# Nanobody substitutions against a beta-lactamase hydrolase-like protein

The target is the beta-lactamase hydrolase-like protein phosphatase-like domain-containing protein from Hyphomicrobiales.

Target sequence: MNINRIADDFAVSPQISPEDVAAVKAAGYKSIICNRPDGEDMGQPEAEIIARAAEAAGLPFRHIPVVSGNITMNDLTDMAAALKELPGPVFAYCRSGGRCTNLYGAIRDRGL

Starting nanobody, numbered sequentially along the chain: EVQLVESGGGLVQAGGSLRLSCVASGIKYVIIEMAWYRQPPGNERDWVATIKFSSTKYADSVKGRFTVSRDNAKNTLYLQMNSLEPEDTATYYCWDYQANIWGQGTLVTVSS

Co-folded model of the target and the binder:
């Protein structure tokens, strides 16, 4: 599992499996965000599968799907609210981690 | 439909300065990464500069002379070109990474 820490309170990753949730918790992350819409690739775990594993491990989970190449202001607003509400440090994933990284960067760049 | 429109090109003497603008219209997404490219007469399109949030990168041939910047409120990308040389003569294009689109270009001619 490849965890890319981009700030003290925020890390990103490619798609994870339910089995990876234990490693996310062990690494010290307190909540999980999925930025990937369901159904992007064949065999992609649904966000709900990961959410159930996270809840079983005691990690709050939020699904904030963002379409690749089309980050909107609503996406930024939703993500910013989640980052304020969820216990940190926060672990976010999408297909490659790129959307998560760009969301976080755009929020910081705009002072949200 | 997203469109990029460059402006600010023209004829300038060597040693002079120009500032190019690229206005993005029809935007329904948050702009993340943009770049300037140039195509000298009879040659391939070459990368000039990239901006992603506060991070900037430049081709060696323009470092110290060109500055890329962006105004998020106006969805506008700028290229300040100083100490222009005849080798800078080219059509300059802006490019948006997220939509993978190009403007139609603005011609810069630097006379000796």

All structures and binding effects described here are predicted by computation, and none is measured in the laboratory.

## 1. Positions 29 and 53

Aspartate in place of the nanobody's Tyr29, with leucine in place of Phe53, is computed to be strongly unfavorable. In the parent, Tyr29 of CDR1 grazes the target loop at Asn70, Ile71 and Thr72, while Phe53 of CDR2 lies against the target's helical Asn102, Gly105, Ala106 and Asp109. The mutant has no reliable pose. Leucine may cover that helix poorly, but either substitution could be responsible.

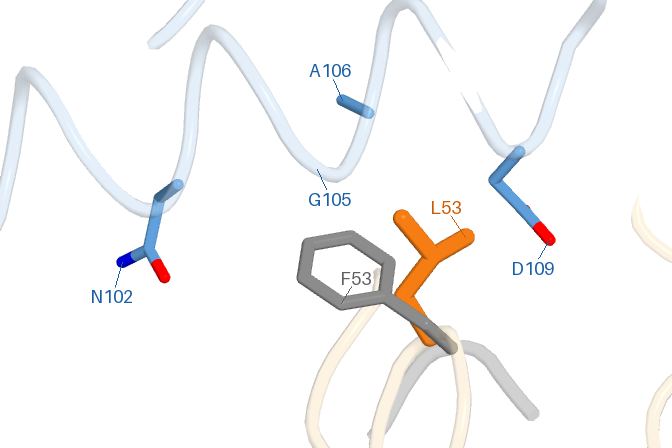
Leucine in place of Phe53, overlaid on the parent's pose near target Asn102, Gly105, Ala106 and Asp109, with the old side chain gray, the new one orange and the target blue. Only one of the repeated predictions is pictured each time, with dashes for its possible hydrogen bonds; the text counts only contacts that most of the models share.

## 2. Positions 29 and 98

With glycine in place of Tyr29 and asparagine in place of Gln98, the change is computed to be unfavorable. The parent's Gln98, in CDR3, rests on target Gly69 and hydrogen-bonds to the backbone of Ile71. Asparagine's shorter reach or glycine's flexibility could weaken the hold on this loop, though the mutant's placement is too uncertain to tell.

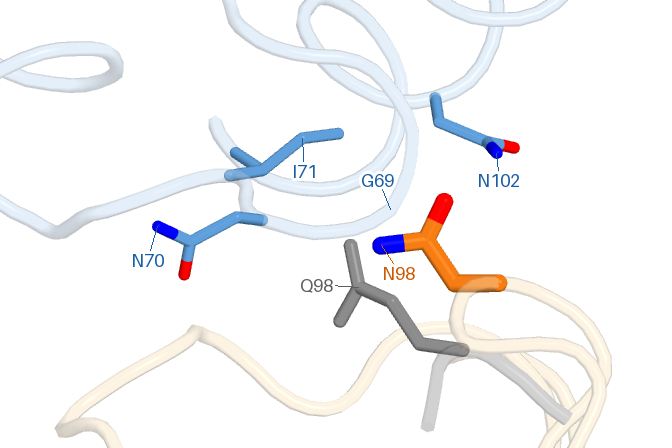
Asparagine in place of Gln98, with target Gly69, Asn70, Ile71 and Asn102.

## 3. Position 53

Lysine in place of Phe53 is computed to be highly unfavorable on its own, and no convincing complex emerges. Target Gly105 and Ala106 offer a low, nonpolar surface that probably suits a flat ring better than a flexible, charged chain, even with acidic Asp109 nearby.

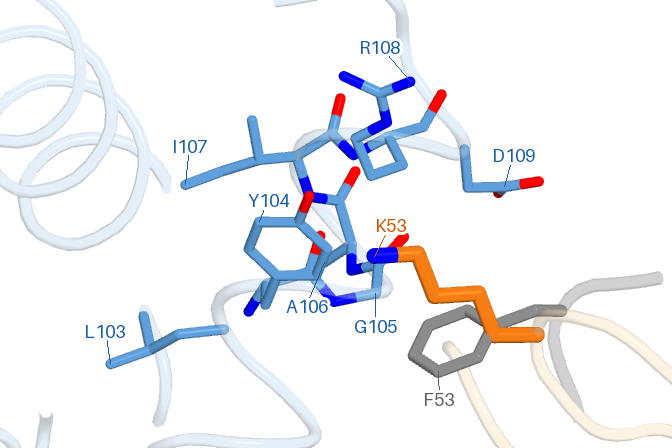
Lysine in place of Phe53, overlaid on the parent's pose beside target residues Leu103 through Asp109.

## 4. Positions 29 and 53

The mutant with valine in place of Tyr29 and histidine in place of Phe53 is computed to be very unfavorable. Its pose is unresolved. Histidine keeps a ring but is smaller and more polar, perhaps a poor match for the target helix, although valine may share the blame.

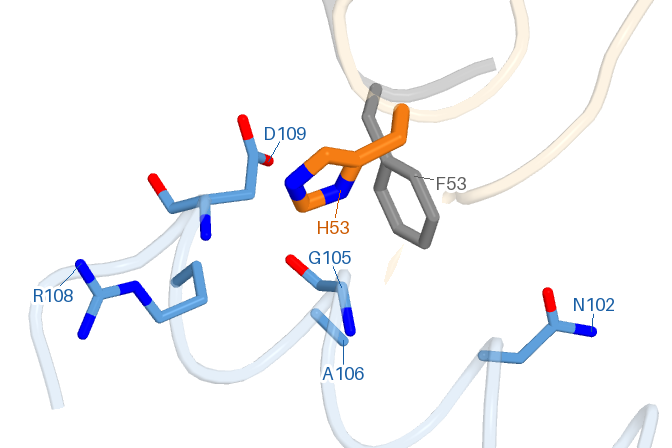
Histidine in place of Phe53, superposed on the parent's pose near target Asn102, Gly105, Ala106, Arg108 and Asp109.

## 5. Position 29

Arginine in place of Tyr29 is computed to be favorable. Where tyrosine only brushed the target loop, arginine settles against Asn70, plausibly helped by its long chain and polar tip. The nanobody's Gln98 loses its packing on target Gly69 and its hydrogen bond to Ile71, so these appear dispensable here. This mutant becomes the parent.

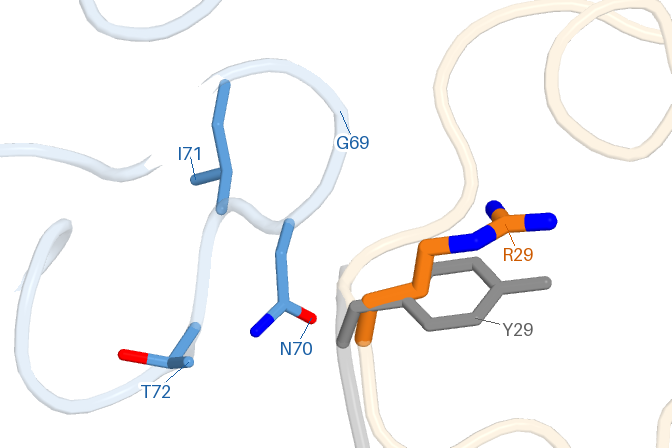
Arginine in place of Tyr29, beside target Gly69, Asn70, Ile71 and Thr72.

## 6. Positions 32 and 53

Combining serine in place of Ile32 with asparagine in place of Phe53 is computed to be markedly unfavorable. Both parent side chains, from CDR1 and CDR2 respectively, press on target Asn102. Two smaller, polar residues probably leave the helix poorly covered, and the mutant cannot be placed reliably.

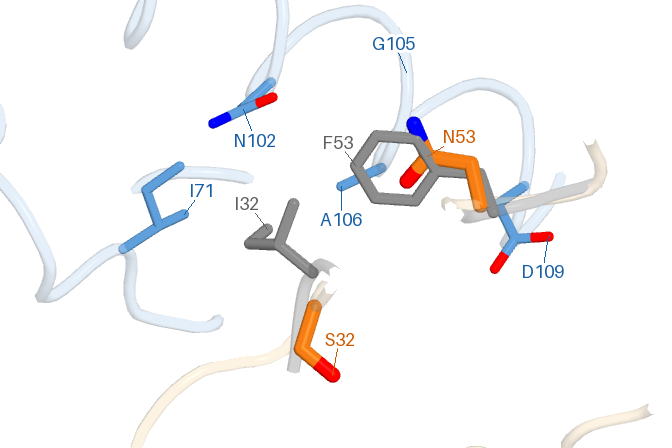
Serine in place of Ile32 and asparagine in place of Phe53, overlaid on the parent's pose near target Ile71, Asn102, Gly105, Ala106 and Asp109.

## 7. Positions 30 and 98

Isoleucine in place of Val30, together with threonine in place of Gln98, is computed to be favorable. In CDR1, Ile30 keeps valine's main-chain hydrogen bond to target Ile71 and its packing against Ile71, Met73 and Leu76, while giving up Thr72. Its extra carbon may fill this hydrophobic patch better. Thr98 also sits against target Gly69, which the parent's glutamine only skims. Either could supply the gain, and both pass into the new parent.

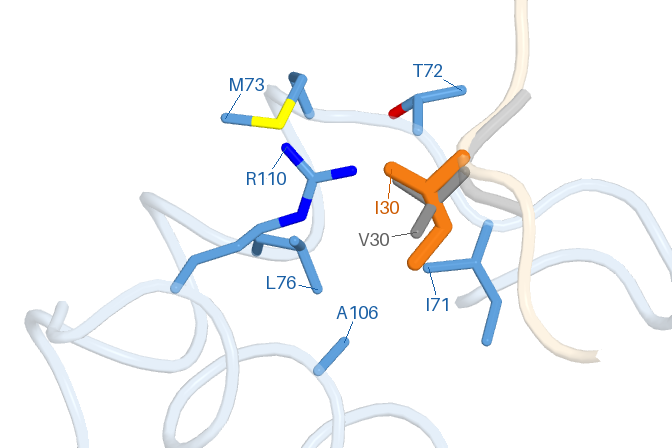
Isoleucine in place of Val30, among target Ile71, Thr72, Met73, Leu76, Ala106 and Arg110.

## 8. Positions 54 and 98

The pairing of arginine in place of Ser54 and serine in place of Thr98 is computed to be unfavorable. Despite its positive charge, Arg54 in CDR2 remains as marginal a neighbor of target Asp109 as serine was. Ser98 retains only a light touch on target Gly69, suggesting that threonine's methyl group helps, though its effect is not isolated.

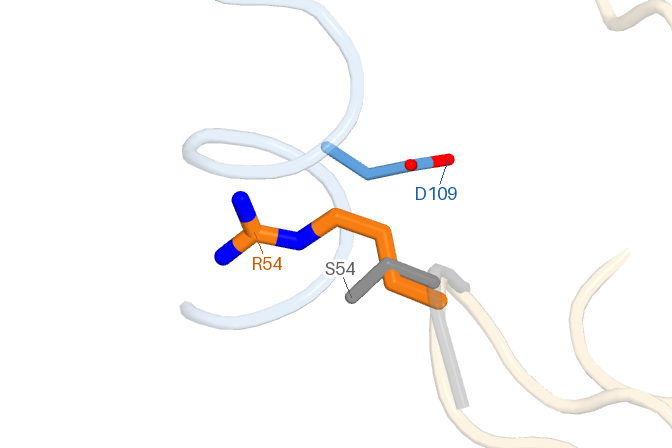
Arginine in place of Ser54, near target Asp109.

## 9. Positions 29 and 53

Lysine in place of Arg29, alongside histidine in place of Phe53, is computed to be strongly unfavorable. Without a credible pose, neither the parent's contact with target Asn70 nor its helix packing can be confirmed. Histidine has now fared badly with different partners at position 29, which casts suspicion on losing phenylalanine.

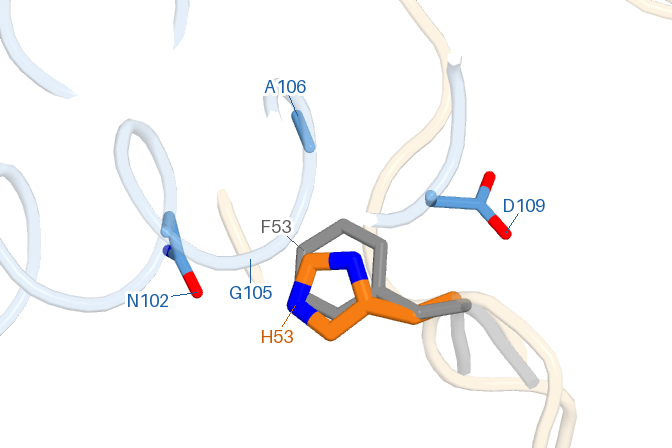
Histidine in place of Phe53, with target Asn102, Gly105, Ala106 and Asp109.

## 10. Positions 32 and 54

For glycine in place of Ile32 and aspartate in place of Ser54, the effect is computed to be highly unfavorable. Glycine removes a side chain that leans on target Asn102, and aspartate brings negative charge toward target Asp109. Either might explain why no dependable complex is predicted.

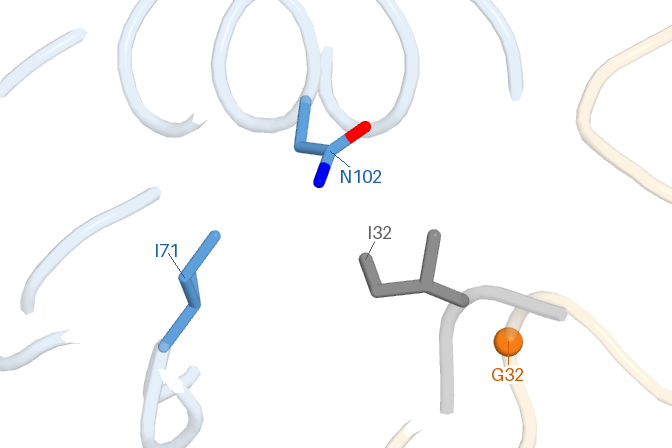
Glycine in place of Ile32, superposed on the parent's pose near target Ile71 and Asn102.

## 11. Positions 30 and 53

Introducing arginine in place of Ile30 and tryptophan in place of Phe53 is computed to be very unfavorable, leaving the binding mode uncertain. Arginine would carry charge into the target's Ile71, Met73 and Leu76 patch, while tryptophan may be too bulky against the helix. Their effects cannot be separated.

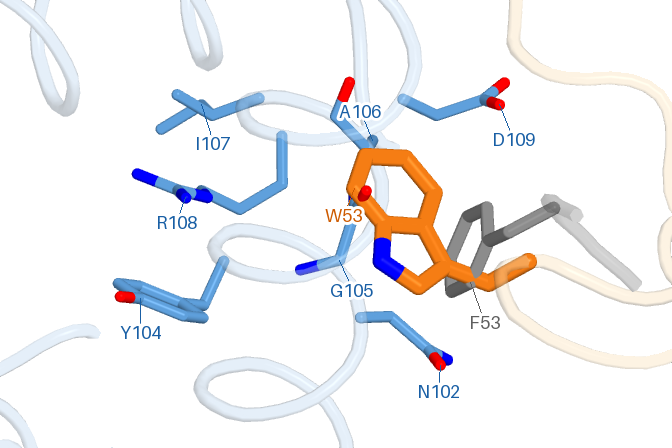
Tryptophan in place of Phe53, overlaid on the parent's pose beside target Asn102 and Tyr104 through Asp109.

## 12. Positions 28 and 29

Glycine in place of Lys28 with tyrosine in place of Arg29 is computed to be roughly neutral. Lys28, in CDR1, only grazes target Thr72, whereas Gly28 forms a main-chain hydrogen bond with Met73. Tyr29 gives up arginine's contact with Asn70 and finds no lasting replacement. The nanobody's Ile30 gains target Arg110 and its Ile32 gains Ile71, but Phe53 leaves Asn102. Gains and losses seem to cancel, and the parent is kept.

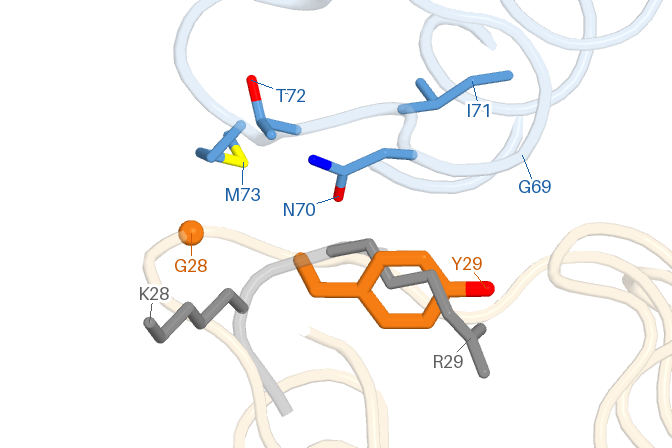
Glycine in place of Lys28 and tyrosine in place of Arg29, along target residues Gly69 through Met73.

## 13. Position 29

By itself, alanine in place of Arg29 is computed to be strongly unfavorable. Alanine still packs against target Asn70, and the nanobody's Ile30 even adds contacts with Thr72 and Arg110. The contacts do not explain this result, but it suggests that merely touching Asn70 is insufficient.

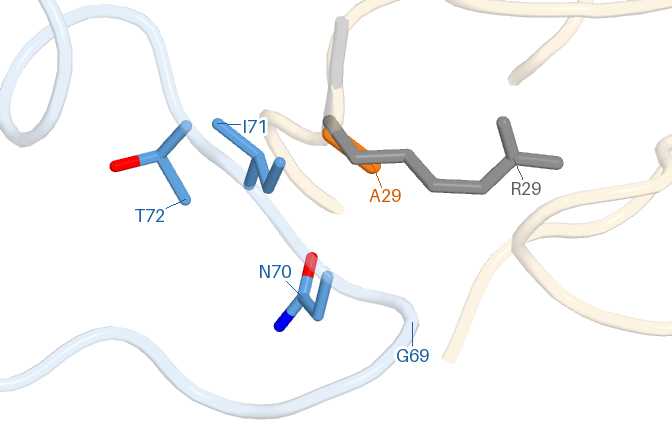
Alanine in place of Arg29, beside target Gly69, Asn70, Ile71 and Thr72.

## 14. Positions 34 and 99

Glutamine in place of Met34, plus glycine in place of Ala99, is computed to be favorable. Neither position, in CDR1 and CDR3 respectively, touches the target consistently before or after, and a salt bridge from the nanobody's Arg70 to target Asp109 disappears. The contacts offer no reason for the gain, though an indirect effect on loop shape is possible. Both substitutions are carried forward.

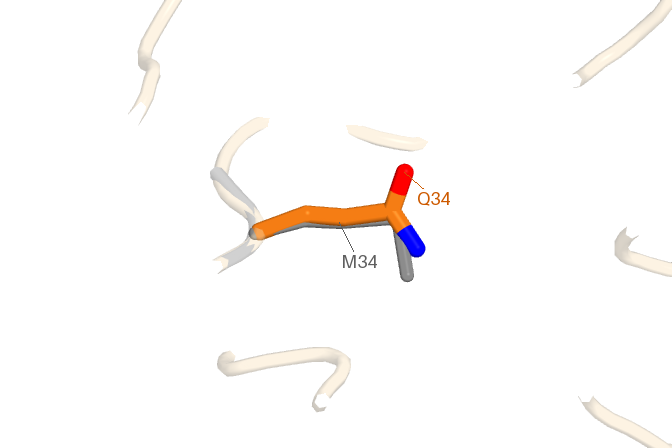
Glutamine in place of Met34, with no target residue close enough to draw.

## 15. Positions 28 and 32

A mutant carrying glutamate in place of Lys28 and leucine in place of Ile32 is computed to be about equal to the parent, which stays. Residue 28 still only skims target Thr72. Leucine packs on target Asn102 as isoleucine does, consistent with their similar size and hydrophobicity.

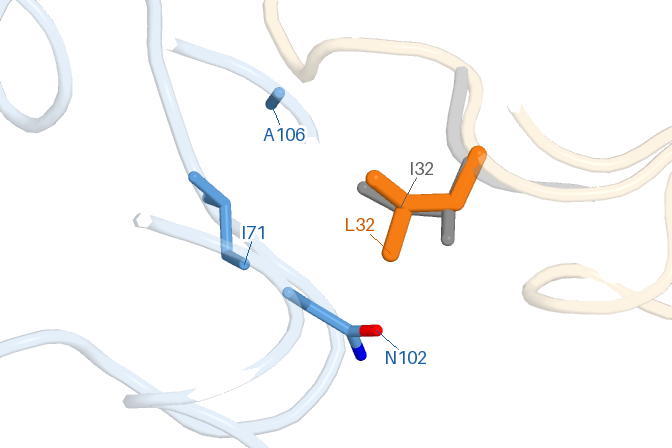
Leucine in place of Ile32, near target Ile71, Asn102 and Ala106.

## 16. Position 30

Tyrosine in place of Ile30 is computed to be highly unfavorable, and the mutant has no well-defined pose. The ring is probably too large for the space against target Ile71, Met73 and Leu76. Crowding there could also disrupt the main-chain hydrogen bond to Ile71.

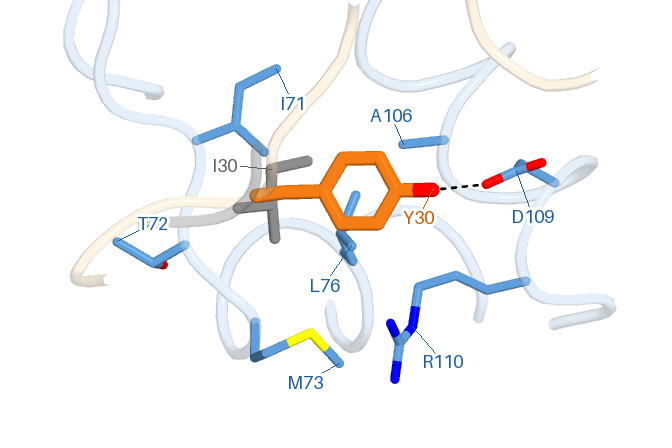
Tyrosine in place of Ile30, among target Ile71, Thr72, Met73, Leu76, Ala106, Asp109 and Arg110.

## 17. Position 28

Alone, glutamate in place of Lys28 is computed to be essentially neutral. Both side chains make only glancing contact with target Thr72, which probably explains the indifference to charge reversal. The parent keeps its lysine.

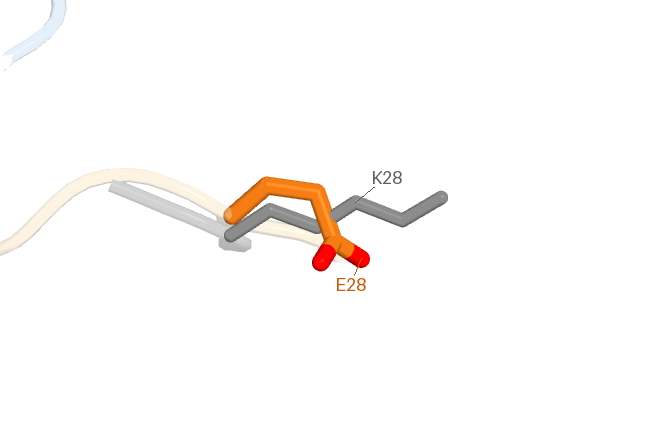
Glutamate in place of Lys28, with no target residue near enough to show.

## The resulting design and the target's preferences

The best design is mutant 14, which differs from the start by Arg29, Ile30, Gln34, Thr98 and Gly99. It is computed to be far more favorable than the starting nanobody, with a confidently predicted interface.

Final sequence: EVQLVESGGGLVQAGGSLRLSCVASGIKRIIIEQAWYRQPPGNERDWVATIKFSSTKYADSVKGRFTVSRDNAKNTLYLQMNSLEPEDTATYYCWDYTGNIWGQGTLVTVSS

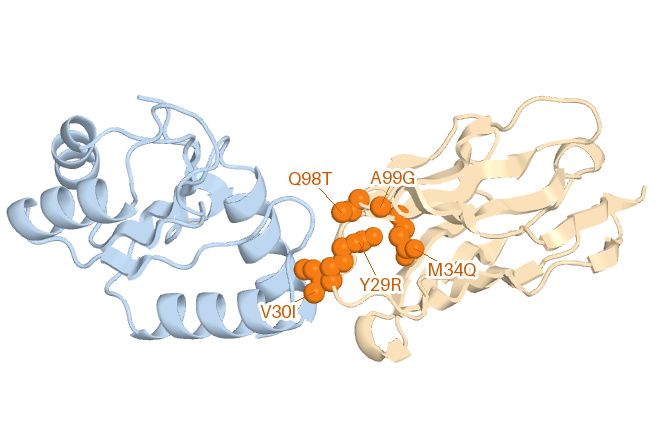
The final complex, with the target pale blue, the nanobody pale orange and the side chains that differ from the start as orange spheres.

The predictions favor a binder that holds both the target's Gly69 to Thr72 loop and the neighboring helical surface. On the loop side, they favor a branched aliphatic residue at nanobody position 30, bonded through its backbone to target Ile71 and packed against Ile71, Met73 and Leu76. Arginine at 29 is preferred beside target Asn70, and threonine at 98 fits against Gly69.

Along the target's Asn102 to Asp109 helix, the predictions favor phenylalanine at nanobody position 53 and isoleucine or leucine at 32. The nanobody's Lys52 and framework Asn72 hydrogen-bond to target Asn102 and Asp109 respectively, and Asn72 also packs on Arg110, but neither was varied. Position 28 tolerates either charge, while Gln34 and Gly99 are favored as a pair without direct contact.

The clearest substitutions to avoid are lysine at 53, tyrosine at 30 and alanine at 29. Every other replacement of Phe53, arginine at 30, and serine or glycine at 32 is also computed to be strongly unfavorable, though only in combination with a second substitution.